# Side-chain changes in a minibinder against a bacterial DUF2132 domain

The site on this bacterial DUF2132 domain-containing protein posed a problem of mixed chemistry. Its helices and loops placed aromatic and aliphatic side chains among arginines and a lysine, so a binder had to cover nonpolar surface while accommodating positive charge. The starting point was a 92-residue minibinder that faced the site with two helices.

Target: MYNQDPQHGITLEKMLTDLVDHFGWEELARRIPIKCFSNDPSIKSSLTFLRRTPWARAQVEQLDARMRR

Starting binder: SEEEKEREEILKDIIDNLEDIKKELKKAKAKGDLERVRAILPFVVSLYNQFKKEIAKKFPGLSKKNKELAREVIKLLKEIIKEAKEILEKNQ

Backbone model:
């Protein structure tokens, strides 16, 4: 399976969208307390931050993995 | 360079976020809000482990300014983890 980035076939956008759909912004911000999830959150603004910020992306990936259990 | 400026902005964003988390932890301690502390601790521990790995690879090539910012990130992470663990140990 190929993908658009090093996340091995799952786009960051899909992971974030699924997390927001599952938790909502408020609960997502409780679990990953970064400003883009609490201050006027949106998929677009959050993706912009996450794409340039590997440490935050890893936190999203870990939460996504836990959600899929 | 532009690469160094981008790194600087990211490091400053992390520091700003950690300062906010530190404030939230102090509020949670004062209120006895252990659920907030339990949510903060795993995030900061995971971030600490991740940041250590990434910074170890990049540290020799960082500017002096960015090395100082990276050290500040580590200091804040350690402080928050220590305090969160102490709160949970005292108020189980």
């Amino acid at each position: 399976m190929y993908n658009q980035d090093p996340q091995h076939g799952i786009t960051l956008e899909k992971m974030l969208t699924d997390l927001v759909d599952h938790f909502g912004w408020e609960e997502l911000a409780r679990r990953i307390p970064i400003k883009c999830f609490s201050n006027d959150p949106s998929i677009k603004s959050s993706l912009t931050f996450l794409r340039r910020t590997p440490w935050a992306r890893a936190q999203v990936e870990q939460l996504d993995a836990r959600m899929r259990r | 360079s532009e690469e160094e400026k981008e790194r600087e902005e990211i490091l400053k964003d992390i520091i700003d976020n950690l300062e906010d988390i530190k404030k939230e932890l102090k509020k949670a301690k004062a209120k006895g809000d252990l659920e907030r502390v339990r949510a903060i601790l795993p995030f900061v521990v995971s971030l600490y482990n991740q940041f250590k790995k990434e910074i170890a690879k990049k540290f020799p090539g960082l500017s002096k300014k960015n090395k100082e910012l990276a050290r500040e990130v580590i200091k804040l992470l350690k402080e928050i983890i220590k305090e969160a663990k102490e709160i949970l140990e005292k108020n189980q």

All structures and changes in binding were computed, and none was measured in the laboratory. Each step was made from, and compared with, the best design so far, called the reference. Swaps always refer to binder residues.

Step 1. The model indicated that F43Y weakened the interface. In helix 2, F43 had rested against target I32, P33 and Q59, and the variant could not be placed reliably. The added hydroxyl may have been hard to accommodate in this arrangement, and the swap was dropped.

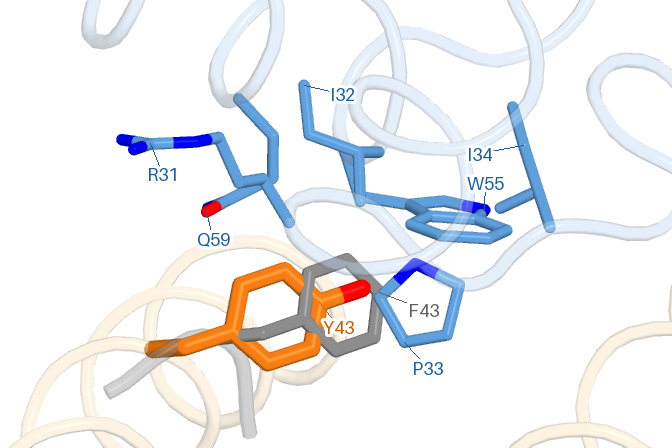
F43Y near target I32, P33 and Q59, with the old side chain in gray, the new one in orange and target residues in blue. Only one of the repeated predictions is pictured each time, with dashes for its possible hydrogen bonds; the text follows the consensus of the predictions, so the two can differ.

Step 2. With D13G and F43L, predicted affinity decreased. Glycine removed a helix 1 salt bridge to target R52, while leucine replaced the ring lying on target I32, P33 and Q59. No dependable pose emerged, neither swap could be singled out, and both were discarded.

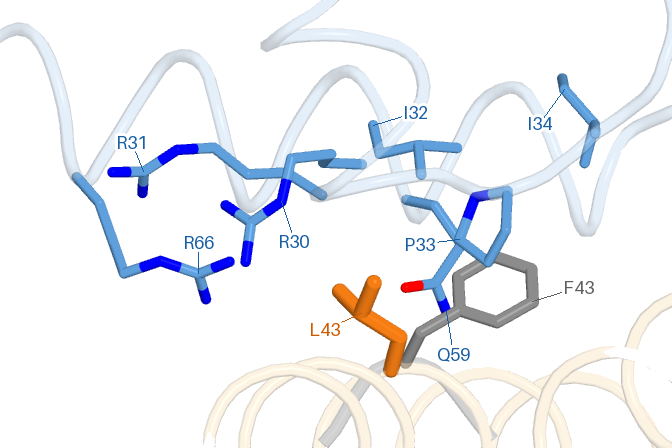
F43L, overlaid on the earlier pose, near target I32, P33 and Q59.

Step 3. When L47R was introduced, the modelled complex was weaker. L47 in helix 2 had made nonpolar contact with target W55, and the variant's placement was uncertain. A long cation probably suited this arginine-rich site poorly, so leucine stayed.

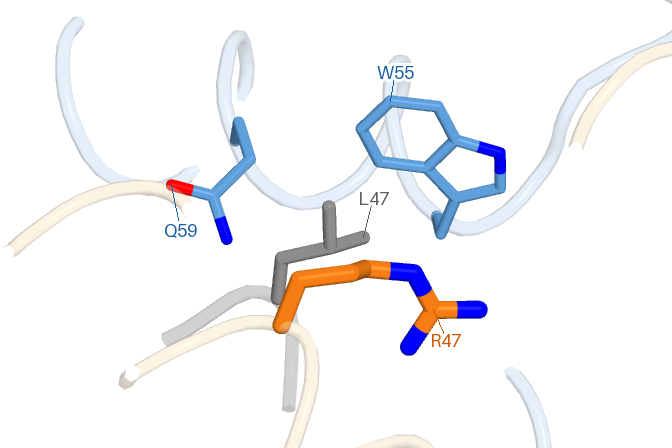
L47R beside target W55 and Q59.

Step 4. Against the target, D13S with I40L made for a much better predicted binder. S13 exchanged the salt bridge to target R52 for a hydrogen bond to W55, and L40 in helix 2 met target P33, where isoleucine had made no steady contact. Binder I10 gained contact with target P54, while binder N17 left target I34 and the K35 backbone for W55. Closer engagement of the tryptophan and proline plausibly outweighed the lost ion pair, although the swaps were not separated. This design became the reference.

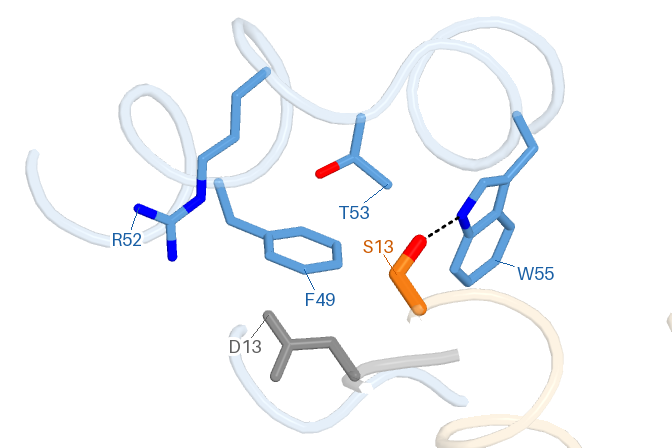
D13S among target F49, R52, T53 and W55.

Step 5. According to the model, N17H with R36H strengthened the interface. In helix 1, H17 preserved the asparagine's hydrogen bond to the target P33 backbone and its contact with W55, while spreading its ring over I32, P33 and I34. In helix 2, R36 had held a positive charge near target R30. H36 retained the hydrogen bond to that residue's backbone, added another to R30 and lay against it. Binder D33 also formed a salt bridge with R30, while binder F43 left target I32 and P33 and gained a backbone hydrogen bond to Q59. Broader packing and relief of repulsion could both have contributed, and both histidines were carried forward.

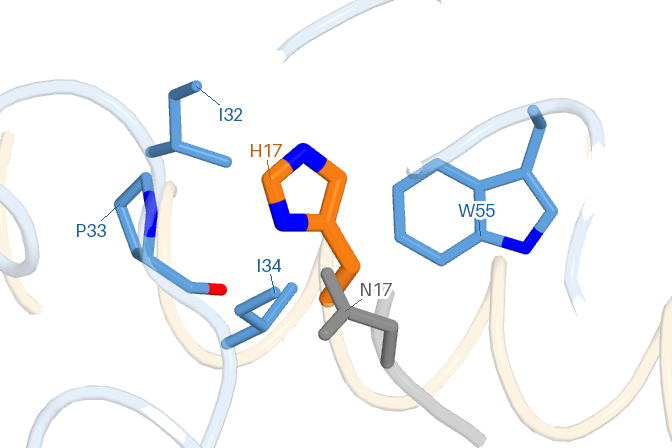
N17H beside target I32, P33, I34 and W55.

Step 6. With D20Q and E24D, expected affinity fell sharply. Both lay in helix 1, where D20 had paired with target K35 and E24 had touched target P33. One swap removed a charge and the other shortened a side chain, but without a credible pose their effects could not be apportioned. Neither was kept.

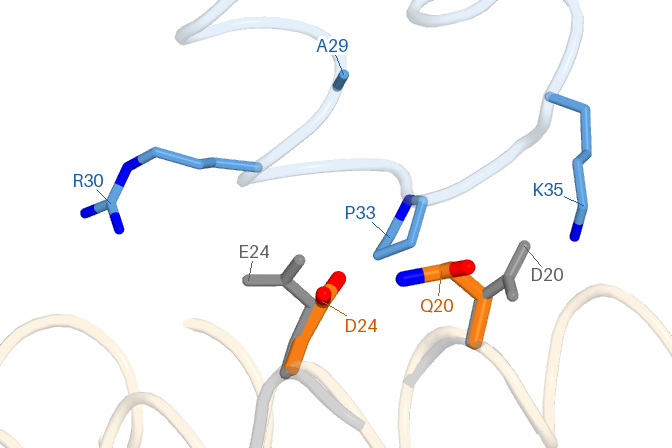
D20Q and E24D, overlaid on the earlier pose, near target P33 and K35.

Step 7. When E24Y was introduced, the predicted complex was far weaker and its geometry unresolved. Glutamate had bordered target P33, close to R30. Added bulk or the loss of negative charge near the arginine might have been responsible, and E24 was retained.

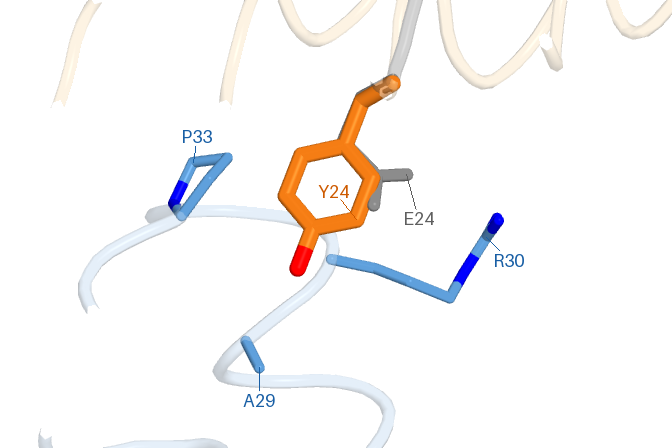
E24Y, overlaid on the earlier pose, near target A29, R30 and P33.

Step 8. L40E with F43Q made for a much worse binder in the model. L40 had covered target P33, and F43 had spanned target Q59, Q62, L63 and R66. Making both positions polar presumably removed too much hydrophobic surface from helix 2. No trustworthy pose was found, and the pair was rejected.

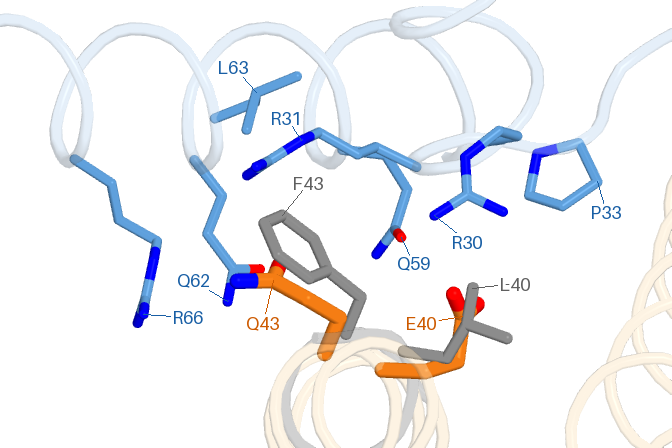
L40E and F43Q, overlaid on the earlier pose, near target P33, Q59, Q62, L63 and R66.

Step 9. The model indicated that L40V with F43L weakened the interface. V40 lost target P33 and only grazed R30 and R31. L43 kept the backbone hydrogen bond to target Q59 and contacted R31, Q62 and L63, but no longer R66. Binder H17 and H36 both lost their hydrogen bonds to the target backbone. The smaller side chains apparently supported the surrounding contacts less well, and the reference stood.

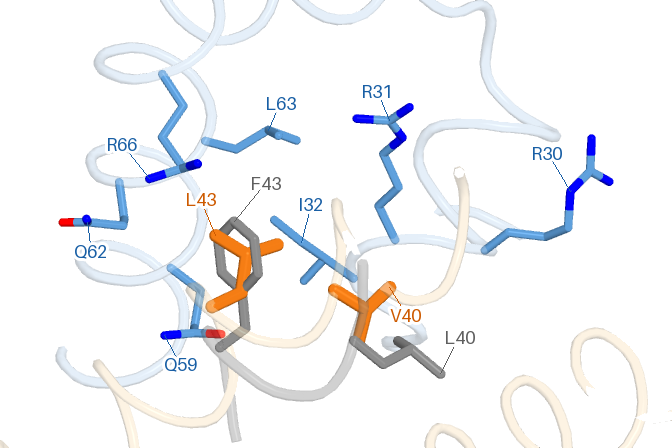
L40V and F43L near target R30, R31, Q59, Q62 and L63.

Step 10. With D20W and F43Y, predicted affinity stayed about the same. The pose shifted: W20 replaced the salt bridge to target K35 with packing along P33, I34 and K35, while Y43 lay against target I32, P33 and Q59. Binder S46 and Q50 gained hydrogen bonds, but binder D16 lost its salt bridge to K35 and H17 its bond to the target backbone. Gains and losses seemed to cancel, and the pair was not adopted. Tyrosine, unfavorable in step 1, was thus tolerated in a different context.

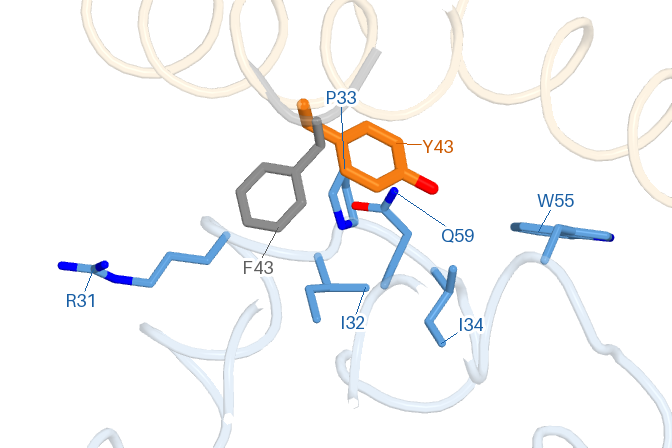
F43Y, with the old binder overlaid on the new pose, near target I32, P33 and Q59.

Step 11. When I21L and L40F were introduced, the computed complex was much weaker. Both positions, one on each helix, still touched target P33, but the pose moved. Binder H17 lost its packing against target I32 and P33 as binder F43 took up those contacts, and binder E24 also left P33. The fit around the proline appeared to depend on shape as well as hydrophobicity. Both swaps were discarded.

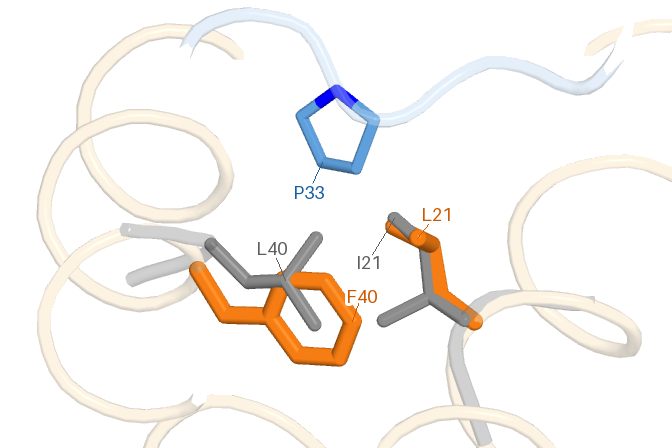
I21L and L40F, with the old binder overlaid on the new pose, around target P33.

Step 12. Against the target, I10V made for a worse predicted binder. I10 in helix 1 had only brushed target R52, P54 and W55, and valine still brushed R52 and W55. So small a difference in contacts did not readily explain the outcome. Isoleucine was kept.

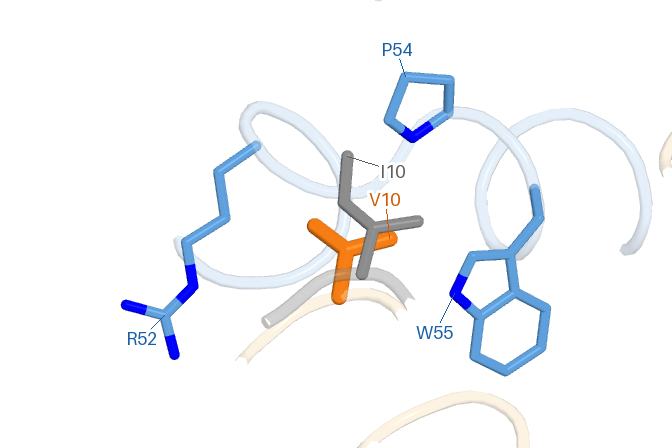
I10V near target R52, P54 and W55.

Step 13. In the model, H17Y with L47V left the interface about as strong as before. Y17 still covered target P33, I34 and W55, but lost I32 and hydrogen-bonded to Q59 instead of the P33 backbone. V47 gave up target W55 and scarcely reached Q59, and binder H36 lost its bond to the target R30 backbone. The larger ring may have offset the smaller aliphatic residue. The reference was unchanged.

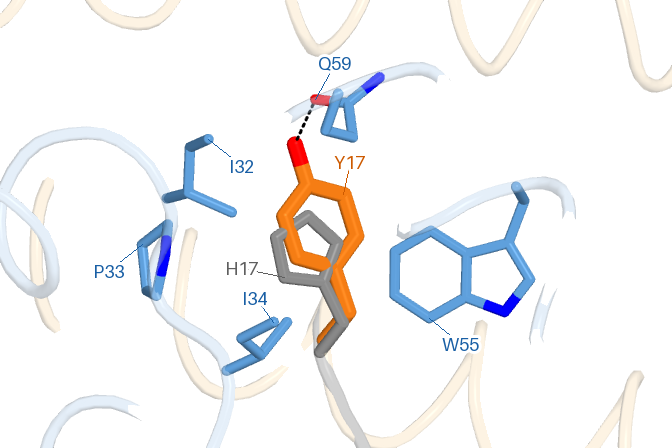
H17Y near target I32, P33, I34, W55 and Q59.

Step 14. With S13M and D33Y, expected affinity dropped steeply. S13 had nestled against target F49 while hydrogen-bonding to W55, and D33, in a binder loop, had paired with target R30. The swaps removed the hydroxyl and the charge behind those bonds and left no reliable pose. Either could have been responsible, and neither was retained.

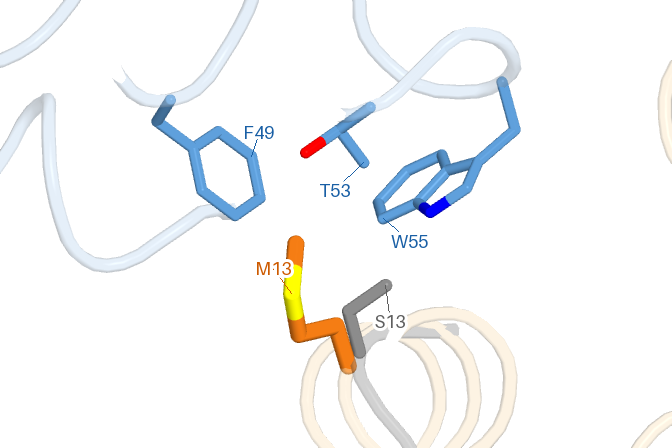
S13M, overlaid on the earlier pose, near target F49, T53 and W55.

Step 15. When S13H was introduced, the modelled complex was far weaker, with no well-defined placement. This swap isolated position 13. Histidine can form hydrogen bonds, so the result suggested that its ring was too large or wrongly shaped for serine's place beside target F49 and W55. Serine stayed.

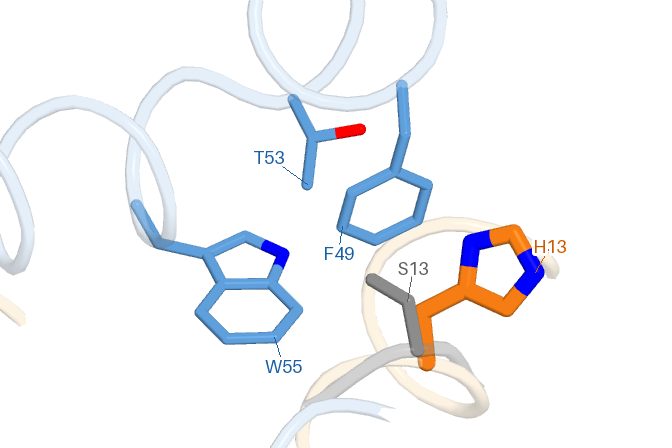
S13H beside target F49, T53 and W55.

Step 16. S13K with D33Q made for a much worse binder in the prediction. Lysine put a long, positive side chain where serine had met target F49 and W55, near R52, and glutamine removed the charge paired with target R30. The pose was again uncertain, and the pair was dropped. The result agreed with a size limit at position 13 but left the role of D33 unsettled.

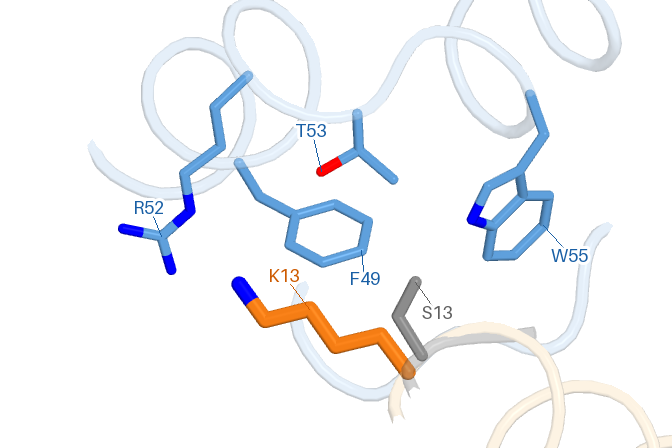
S13K, overlaid on the earlier pose, near target F49, R52, T53 and W55.

Step 17. The model indicated that A39F strengthened the interface. Alanine in helix 2 had made no steady contact, whereas F39 reached target R31, L63 and R66. A phenyl ring can lie against both leucine and the long side chains of arginines, which probably explained the gain. Binder E24 and L40 lost contact with target P33, and binder F43 with R66. The variant became the reference.

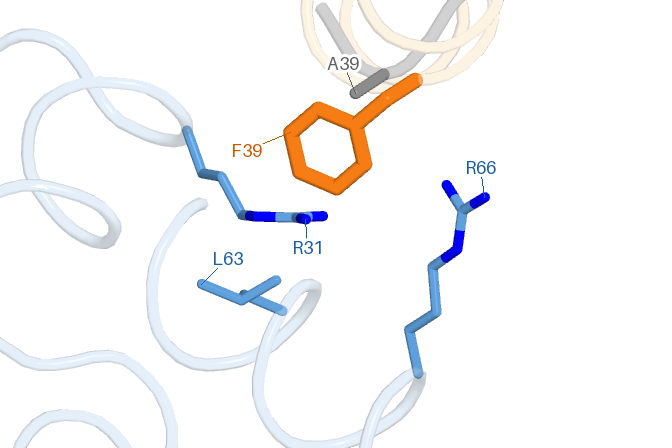
A39F among target R31, L63 and R66.

Step 18. With P42E, predicted affinity decreased greatly, and the binder could not be placed with confidence. P42 in helix 2 had only skimmed target Q62 and R66, so its contacts did not account for the loss. Proline may have set a local helix geometry that positioned binder F39 and F43, and it was retained.

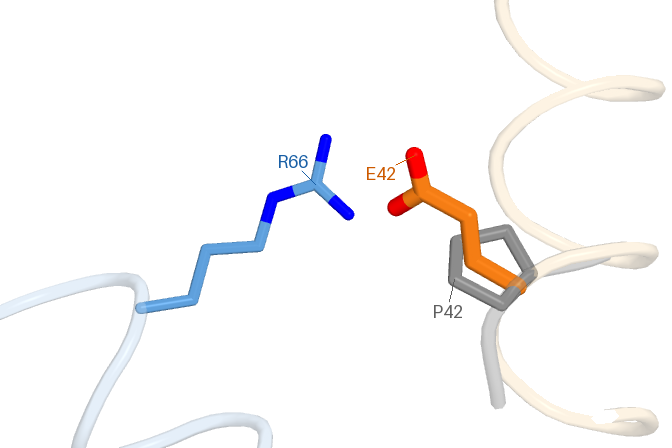
P42E, overlaid on the earlier pose, near target R66.

The best design overall came from step 17 and carried D13S, N17H, R36H, A39F and I40L. Its interface was predicted with confidence, and its computed binding was far better than that of the starting binder.

Final binder: SEEEKEREEILKSIIDHLEDIKKELKKAKAKGDLEHVRFLLPFVVSLYNQFKKEIAKKFPGLSKKNKELAREVIKLLKEIIKEAKEILEKNQ

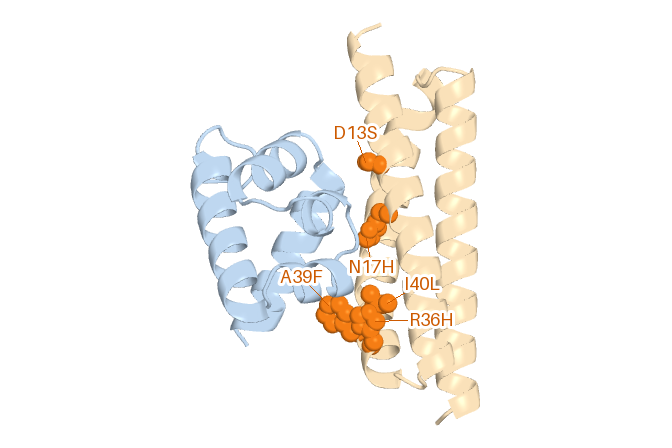
The final complex, with the target in pale blue, the binder in pale orange and side chains that differ from the start as orange spheres.

Overall, the predictions favored close packing around target W55 and the P33 loop. This came from a small hydrogen-bonding serine at binder position 13, a ring at 17, and aliphatic I14, I21 and L47. Binder D16 and D20 paired with target K35. Along helix 2, the predictions favored histidine at 36 against target R30, and phenylalanines at 39 and 43, which together covered target R31, Q59, Q62, L63 and R66. Binder S46 added a hydrogen bond to Q62. Support for several of these residues rested only on paired swaps or modelled contacts.

The predictions disfavored bulky residues at binder position 13, arginine at 47, tyrosine or a shorter side chain at 10 or 24 in the forms tried (E24Y and I10V), and glutamate in place of P42. They also disfavored making positions 40 and 43 jointly smaller or polar, and reshaping 21 and 40 together. Charge complementarity alone was a poor guide: the largest predicted gain accompanied the loss of a salt bridge, and an acid placed near target R66 brought a large predicted loss.